# Designing a nanobody against ribonuclease VapC

The target is ribonuclease VapC from Mycobacteriaceae.

Target sequence: MRCVDVNVLVYAHRADMPEHQAYRGLLEDLANAEEPLGLPDAVCSGFLRVMTNRRVFSVPSPAGEVWQAIDSLLTAPAVMRLRAGERHWSLFRRLVDEAGVTGNDIADAYLAAYAVENNATWLSADRGFSRFRGLRYRHPLD

Starting nanobody, numbered sequentially along the chain: QVQLQESGGGLVQPGGSLRLSCAASGTLLTILLLGWYRQAPGKERELVASISIVGNTEYAESVEGRFTISRDNVKNTLYLQMNSLKPEDTAMYYCRDEIKGSWGQGTQVTVSS

Structure prediction before any mutation:
Amino acid sequence: MRCVDVNVLVYAHRADMPEHQAYRGLLEDLANAEEPLGLPDAVCSGFLRVMTNRRVFSVPSPAGEVWQAIDSLLTAPAVMRLRAGERHWSLFRRLVDEAGVTGNDIADAYLAAYAVENNATWLSADRGFSRFRGLRYRHPLD
Amino acid sequence: QVQLQESGGGLVQPGGSLRLSCAASGTLLTILLLGWYRQAPGKERELVASISIVGNTEYAESVEGRFTISRDNVKNTLYLQMNSLKPEDTAMYYCRDEIKGSWGQGTQVTVSS
Repeated sequence: MRCVDVNVLVYAHRADMPEHQAYRGLLEDLANAEEPLGLPDAVCSGFLRVMTNRRVFSVPSPAGEVWQAIDSLLTAPAVMRLRAGERHWSLFRRLVDEAGVTGNDIADAYLAAYAVENNATWLSADRGFSRFRGLRYRHPLD
Repeated sequence: QVQLQESGGGLVQPGGSLRLSCAASGTLLTILLLGWYRQAPGKERELVASISIVGNTEYAESVEGRFTISRDNVKNTLYLQMNSLKPEDTAMYYCRDEIKGSWGQGTQVTVSS
């Protein structure tokens, strides 16, 4: 299984993002592969938050368009929605404590716990995820 | 963690120019929103300018038309070009990752005759 971070979804869905075409192609390949693509609930929440943010985008995406993009992605053959399971909370706590993350970096441990729980490869443009022990981190374009 | 380090501050006469730099220890390509702040003695830290990953900018009214924010993702550097400097621009200047809340160490700008 592979999981994608918020930044992968944002790059793939906004033509004004850097490296958009590369991330669009990657996401299409992931969604149509035989290997499952896990889509965590918290990643969907983050995707909505960033896409609608007027400080990031002068013309933000309407929330309805972002919901349609999520729904469309969930219809793809390899894509499955992930919810926090029984182990997510204890894995989250372990990742926080072992990496020593604080403040807004705690959210990264919360996302990483989805990937660890499902024994998934975590695809993120943020190389800071390499700090989490037990996380199978890869940069999406490597 | 990405570390931020400001440079380019100094002493300048009124009407002069300075270019501040903020170097990141990692890539800027994942930093959605970057800002320049300033703090004068006895005052609160205030937003001077911000720039998003897609180039969407905001400026404080007091600096609009005089200051220009930019980012170079190849050099992993944020810039503030400051023109037509005034004594009231005298402050410690900080760069910030607006999403993570991380601050640089600051660089002093002094505008004095």

All structures and changes in binding described here come from computation, not from measurement.

## Candidate 1

What happens when the starting nanobody takes E58H in CDR2 and I99P in CDR3?

Predicted binding is weaker, so the starting design remains the current lead. Binder E58 forms a salt bridge with target R55, whereas the mostly uncharged histidine only rests against it. P99 and binder S50 gain hydrogen bonds to target N104 and R55, respectively, but binder K100 loses its salt bridge to target D105. The lost charge pairs may outweigh these gains.

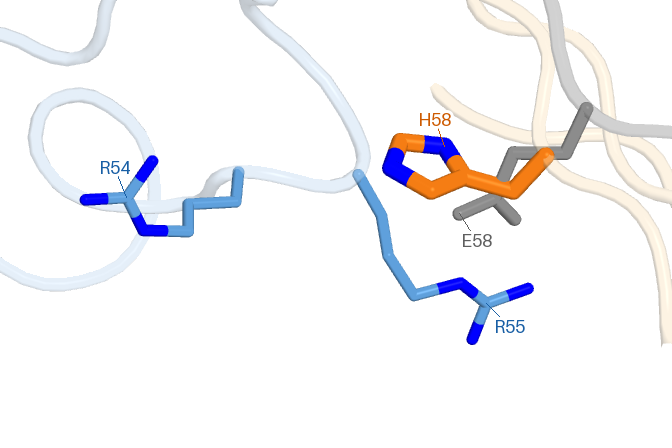
E58H beside target R54 and R55, with the old side chain gray, the new one orange and target residues blue. The close-ups each come from a single predicted structure, whose polar contacts are dashed; only those that persist from model to model count as bonds in the text.

## Candidate 2

How does N56E, in CDR2, affect the complex?

It is expected to hurt badly. Binder N56 hydrogen-bonds to the backbone of target R54 and R55 and lies against S58. With glutamate, the nanobody cannot be placed reliably. Asparagine's amide can donate hydrogen bonds to backbone carbonyls, which a charged carboxylate cannot, and this may explain the loss.

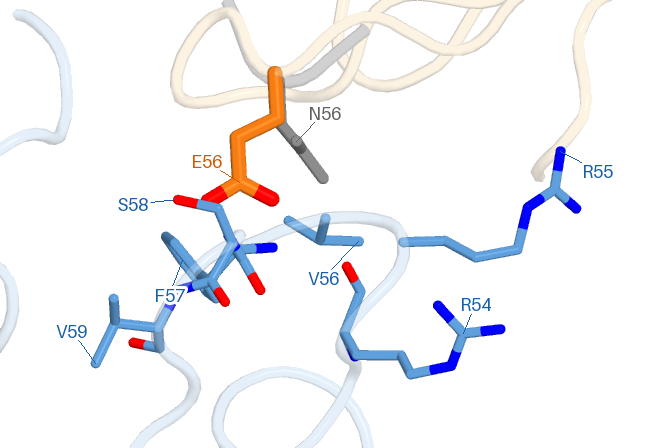
N56E laid onto the earlier design's pose, near target R54, R55 and S58.

## Candidate 3

What about the shorter acid, N56D?

This candidate is also far inferior by the score, with no dependable binding arrangement. Aspartate is almost the same size as asparagine, so glutamate's extra length is unlikely to be the whole problem. This target loop seems to favor the neutral amide, despite its arginines.

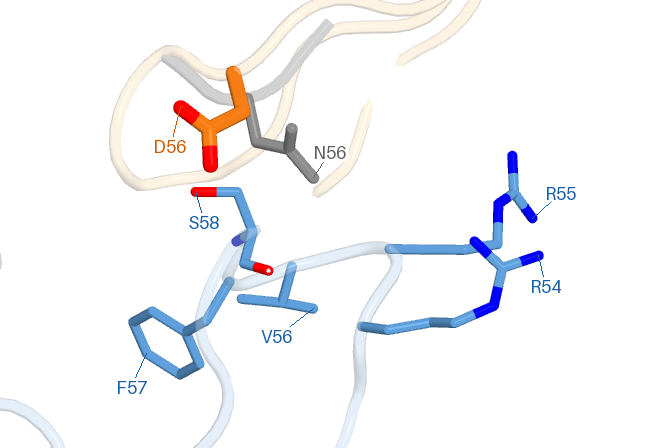
N56D laid onto the earlier design's pose, near target R54, R55 and S58.

## Candidate 4

What follows from L33G in CDR1 together with K100R in CDR3?

The modelled interface deteriorates sharply, and the nanobody's position becomes uncertain. In the current lead, L33 leans on target R55, while K100 forms salt bridges with target D105 and D108 and a backbone hydrogen bond with N104. Arginine keeps the charge, whereas glycine removes a side chain and may loosen CDR1. Neither substitution is isolated here.

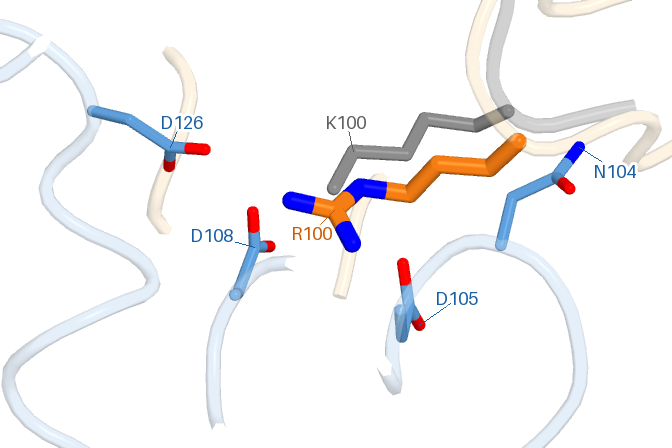
K100R laid onto the earlier design's pose, near target N104, D105, D108 and D126.

## Candidate 5

How does the nanobody fare with S50T in CDR2 and K100L in CDR3?

Predicted binding is much weaker, and no trustworthy placement emerges. Binder S50 only grazes target R55, and threonine adds just a methyl group. Leucine cannot replace lysine's salt bridges to target D105 and D108, making K100L the likelier cause.

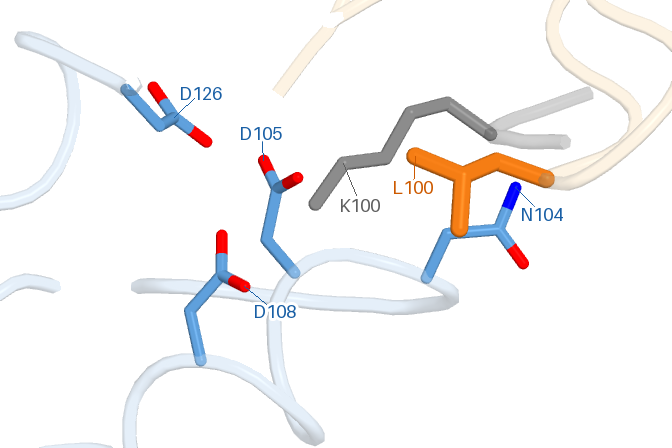
K100L near target N104, D105, D108 and D126.

## Candidate 6

What does L29E do in CDR1?

Predicted binding is about the same, and the current lead stays. Binder residue 29 keeps its hydrogen bond to target Y11, which uses the binder's backbone and so needs no particular side chain. Leucine's contact with target P18 disappears, apparently at little net cost.

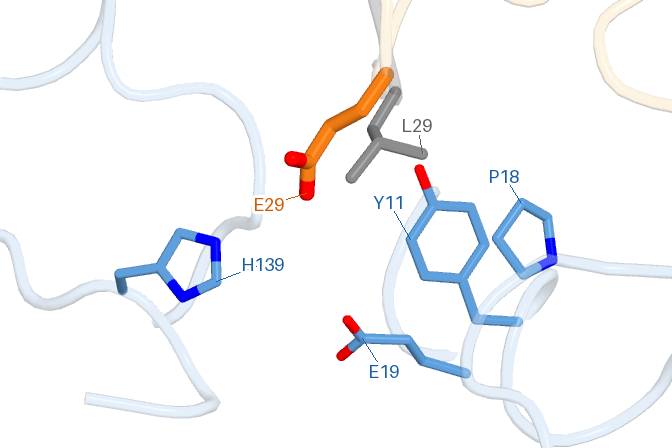
L29E near target Y11, P18, E19 and H139.

## Candidate 7

What is the effect of L32F in CDR1 combined with V54L in CDR2?

The modelled interaction gets weaker. Binder L32 touches target V50, while the larger F32 also reaches N7, V10, Y11, M17 and V56. L54 keeps valine's partners, target D16, M17 and F57.

However, binder I53 loses target P18, and binder N56 trades its hydrogen bonds to the backbone of target R54 and R55 for a bond to that of V56. The added bulk may shift CDR2 enough to cancel the benefit of the new packing.

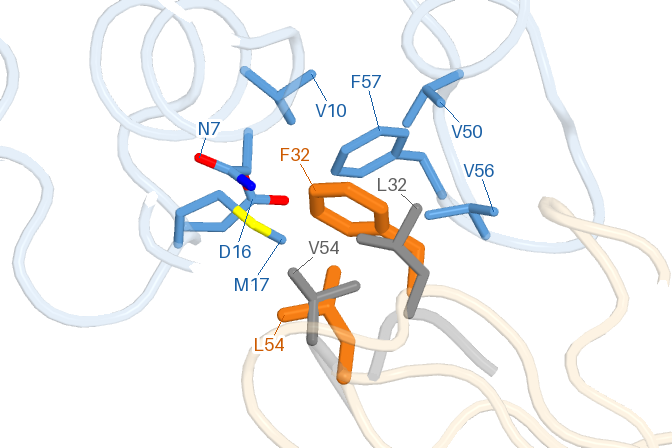
L32F and V54L among target N7, V10, D16, M17, V50, V56 and F57.

## Candidate 8

What if L29E is paired with I99T in CDR3?

The modelled interface improves, and this becomes the current lead, carrying both substitutions forward. The contacts do not explain the gain. Binder E29 gives up leucine's contacts with target Y11 and P18 and sits near the like charge of target E19. Binder I53 also loses P18, and T99 merely brushes target N104, as isoleucine did. Since L29E alone was neutral, the benefit probably comes from I99T or the combination.

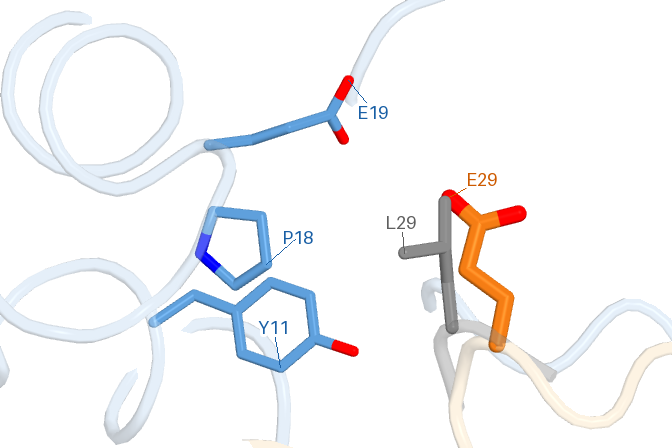
L29E near target Y11, P18 and E19.

## Candidate 9

How do L32I in CDR1 and K100S in CDR3 compare with the current lead?

They are far inferior by the score. Binder I32 keeps target V50 and adds V56, but the short, neutral S100 hardly reaches target N104 and D105. The salt bridges to D105 and D108 vanish, along with the backbone hydrogen bond to N104. Binder E58 also loses its salt bridge to target R55. As with K100L, removing the positive charge is a plausible cause.

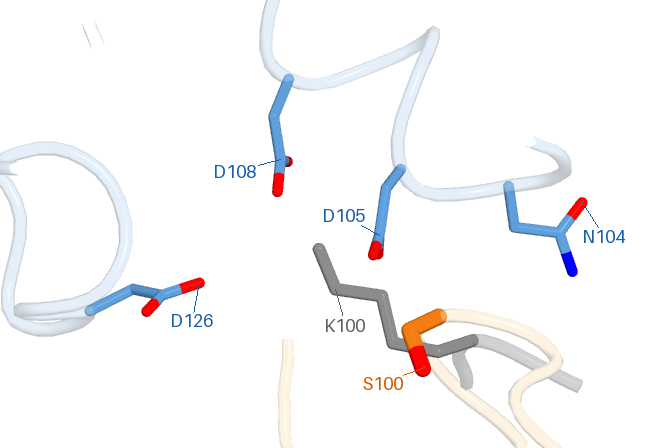
K100S near target N104, D105, D108 and D126.

## Candidate 10

What comes of E98D and K100R, both in CDR3?

The modelled interaction is essentially unchanged, so neither is kept. Binder D98 preserves the salt bridge to target R55. R100 retains the bonds to target N104, D105 and D108 and adds a salt bridge to D126. Conserving both charges appears sufficient. Arginine's acceptability here also points toward L33G as the problem in candidate 4, although the background differs.

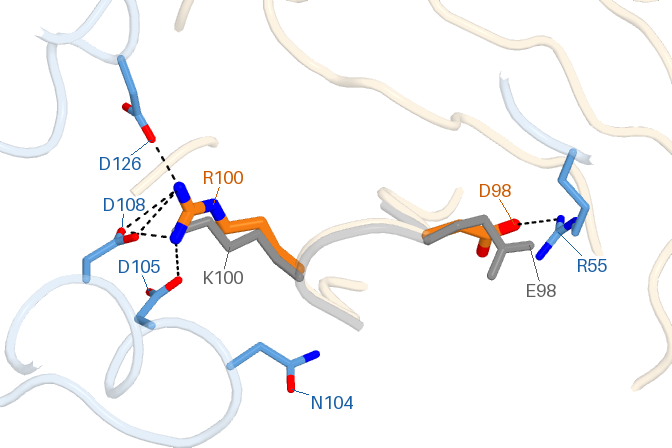
K100R and E98D with target R55, N104, D105, D108 and D126.

## Candidate 11

What results from L33M in CDR1 with N56H in CDR2?

This pair is expected to hurt greatly. Binder M33 keeps leucine's contact with target R55 and adds V56. H56 lies against target R55 and S58 but lacks asparagine's hydrogen bonds to the backbone of R54 and R55. Histidine can donate hydrogen bonds, but its ring may not fit the required geometry. That would agree with the other substitutions at 56, though L33M could contribute.

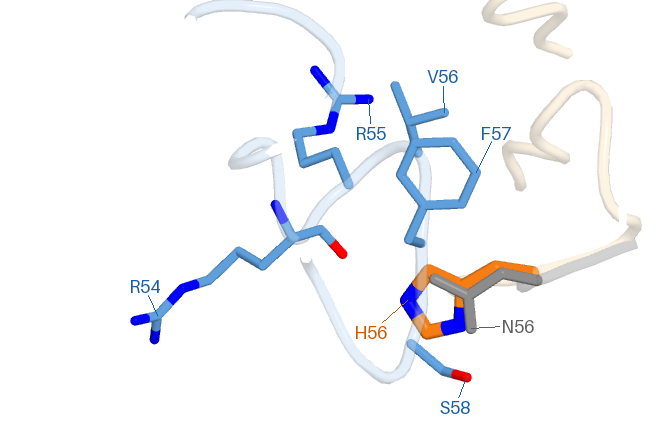
N56H beside target R54, R55 and S58.

## Candidate 12

How does L32I fare alongside E58D in CDR2?

Predicted binding is weaker. Binder I32 again touches target V50 and V56. The shorter D58 forms a salt bridge with target R54 instead of R55, and binder K100 loses its bridge to target D105. Reach may matter as well as charge at 58, but an effect of L32I cannot be excluded.

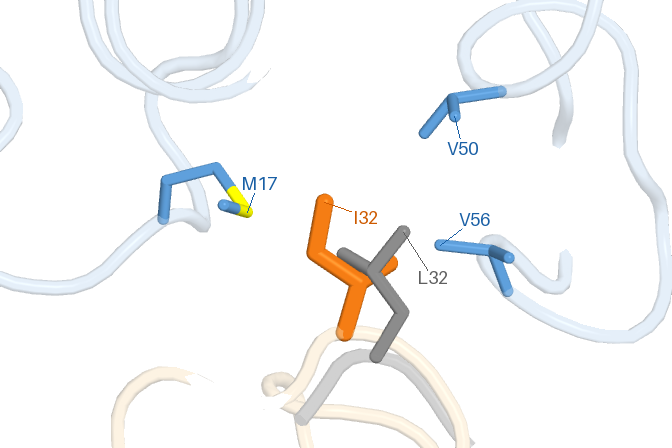
L32I near target M17, V50 and V56.

## Candidate 13

What do S52T in CDR2 and G101R in CDR3 do together?

The modelled interaction gets much weaker, leaving the binding arrangement in doubt. Binder S52 nestles against target V56 and hydrogen-bonds to its backbone, while binder G101 only skims target N104. Threonine keeps a hydroxyl but may crowd the site, and replacing glycine with arginine could distort CDR3. Either might be responsible.

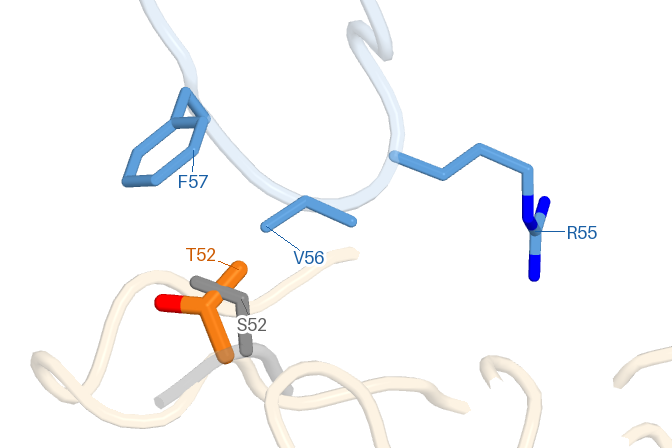
S52T beside target R55, V56 and F57.

## Candidate 14

What happens with S52Y and E58M, both in CDR2?

The candidate is far inferior by the score and has no reliable placement. Tyrosine's hydroxyl sits much farther out than serine's, probably beyond the position needed to bond with the backbone of target V56. Methionine cannot form E58's salt bridge with target R55. Both losses could contribute.

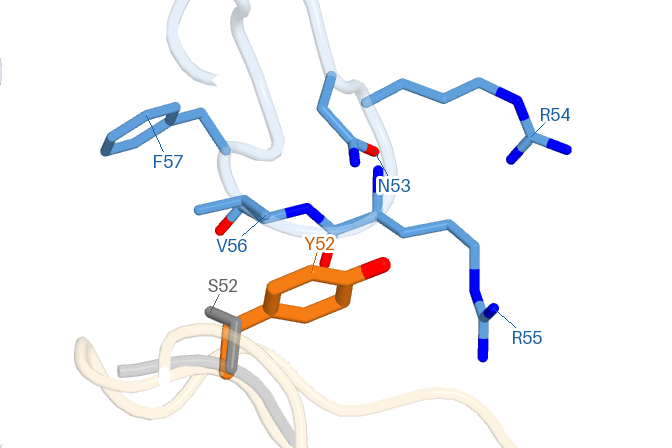
S52Y laid onto the earlier design's pose, near target N53, R54, R55, V56 and F57.

## Candidate 15

What is the outcome of L32F in CDR1 with T99L in CDR3?

Predicted binding is stronger, and both substitutions enter the current lead. Where leucine touched target V50, binder F32 also meets N7, V10, M17 and V56, a largely nonpolar patch suited to an aromatic ring. Residue 99 shifts from grazing target N104 to grazing V50, N53 and V56. Binder E29 regains its backbone hydrogen bond to target Y11, touches A125 and hydrogen-bonds to H139.

Unlike in candidate 7, binder N56 keeps its original hydrogen bonds. This suggests V54L was the earlier difficulty, though positions 29 and 99 also differ.

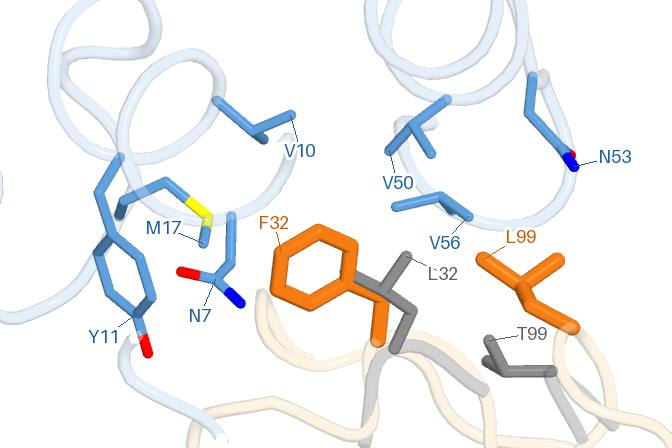
L32F and T99L among target N7, V10, M17, V50, N53 and V56.

## Candidate 16

How does the current lead respond to F32V in CDR1 and S50A in CDR2?

The modelled interface deteriorates severely. Of phenylalanine's partners, binder V32 keeps only target V56, while A50 brushes target R55 just as serine did. Binder K100 gains a salt bridge to target D126, but binder E29 loses target A125. Emptying the space the ring filled is the likeliest explanation, although serine's hydroxyl may also matter.

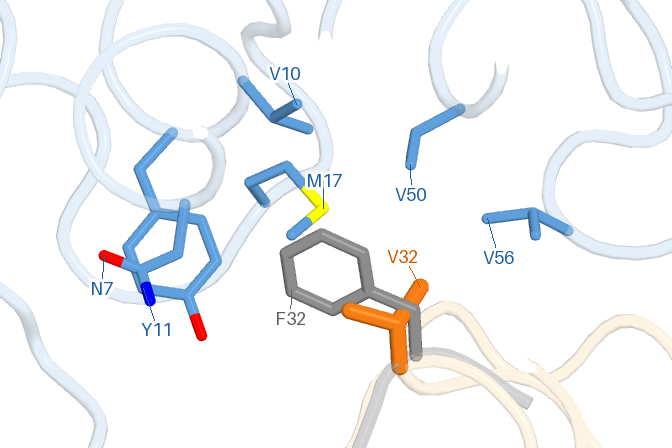
F32V near target N7, V10, Y11, M17, V50 and V56.

## Candidate 17

What does T30A do in CDR1?

It is expected to help, and it joins the current lead. Alanine lies against target A125 and D126, as threonine did. Elsewhere, binder E29 settles against target H139, F32 exchanges target V56 for Y11, and L99 closes onto V56. The smaller side chain may let the neighboring residues seat more comfortably.

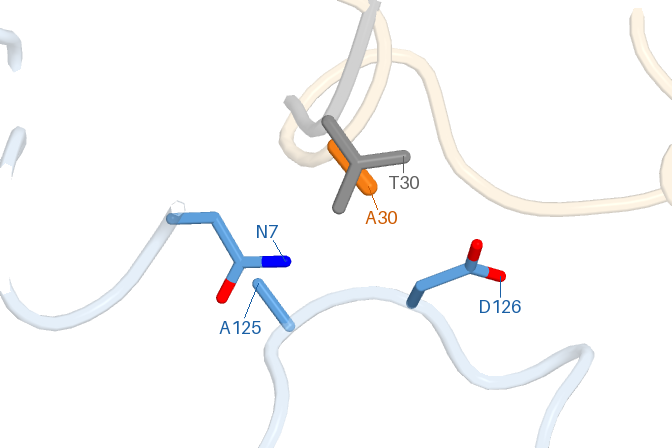
T30A near target N7, A125 and D126.

## The final design

Candidate 17 is the best overall. It differs from the start by L29E, T30A, L32F and I99L, and its predicted binding is much stronger, with a confidently modelled interface.

Final sequence: QVQLQESGGGLVQPGGSLRLSCAASGTLEAIFLLGWYRQAPGKERELVASISIVGNTEYAESVEGRFTISRDNVKNTLYLQMNSLKPEDTAMYYCRDELKGSWGQGTQVTVSS

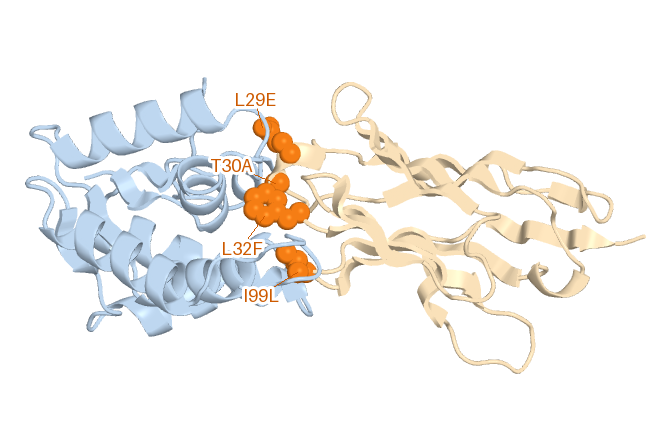
The final complex, with the target pale blue, the binder pale orange and side chains that differ from the start as orange spheres.

## What this target wants from a binder

At the target loop from R54 to S58, the predictions favor keeping binder N56 and the small S52, which hydrogen-bond to its backbone. They also favor acidic side chains facing target R55: glutamate at binder position 58, and glutamate or apparently aspartate at 98. Binder L33 and L99 supply nonpolar contact with target V56, while I53 and V54 cover the area around M17.

Opposite target D105, D108 and D126, the predictions favor a long, positive side chain at binder position 100, with lysine retained and arginine apparently acceptable. Phenylalanine at 32 suits the patch around target V10, Y11, M17 and V50, and alanine is preferred to threonine at 30. Position 29 is more permissive, accepting leucine or glutamate.

The clearest thing to avoid is an acid at binder position 56. Evidence from paired substitutions also argues against histidine there, a neutral residue at 100, valine at 32, glycine at 33, added bulk at 52 or 54, and replacing E58.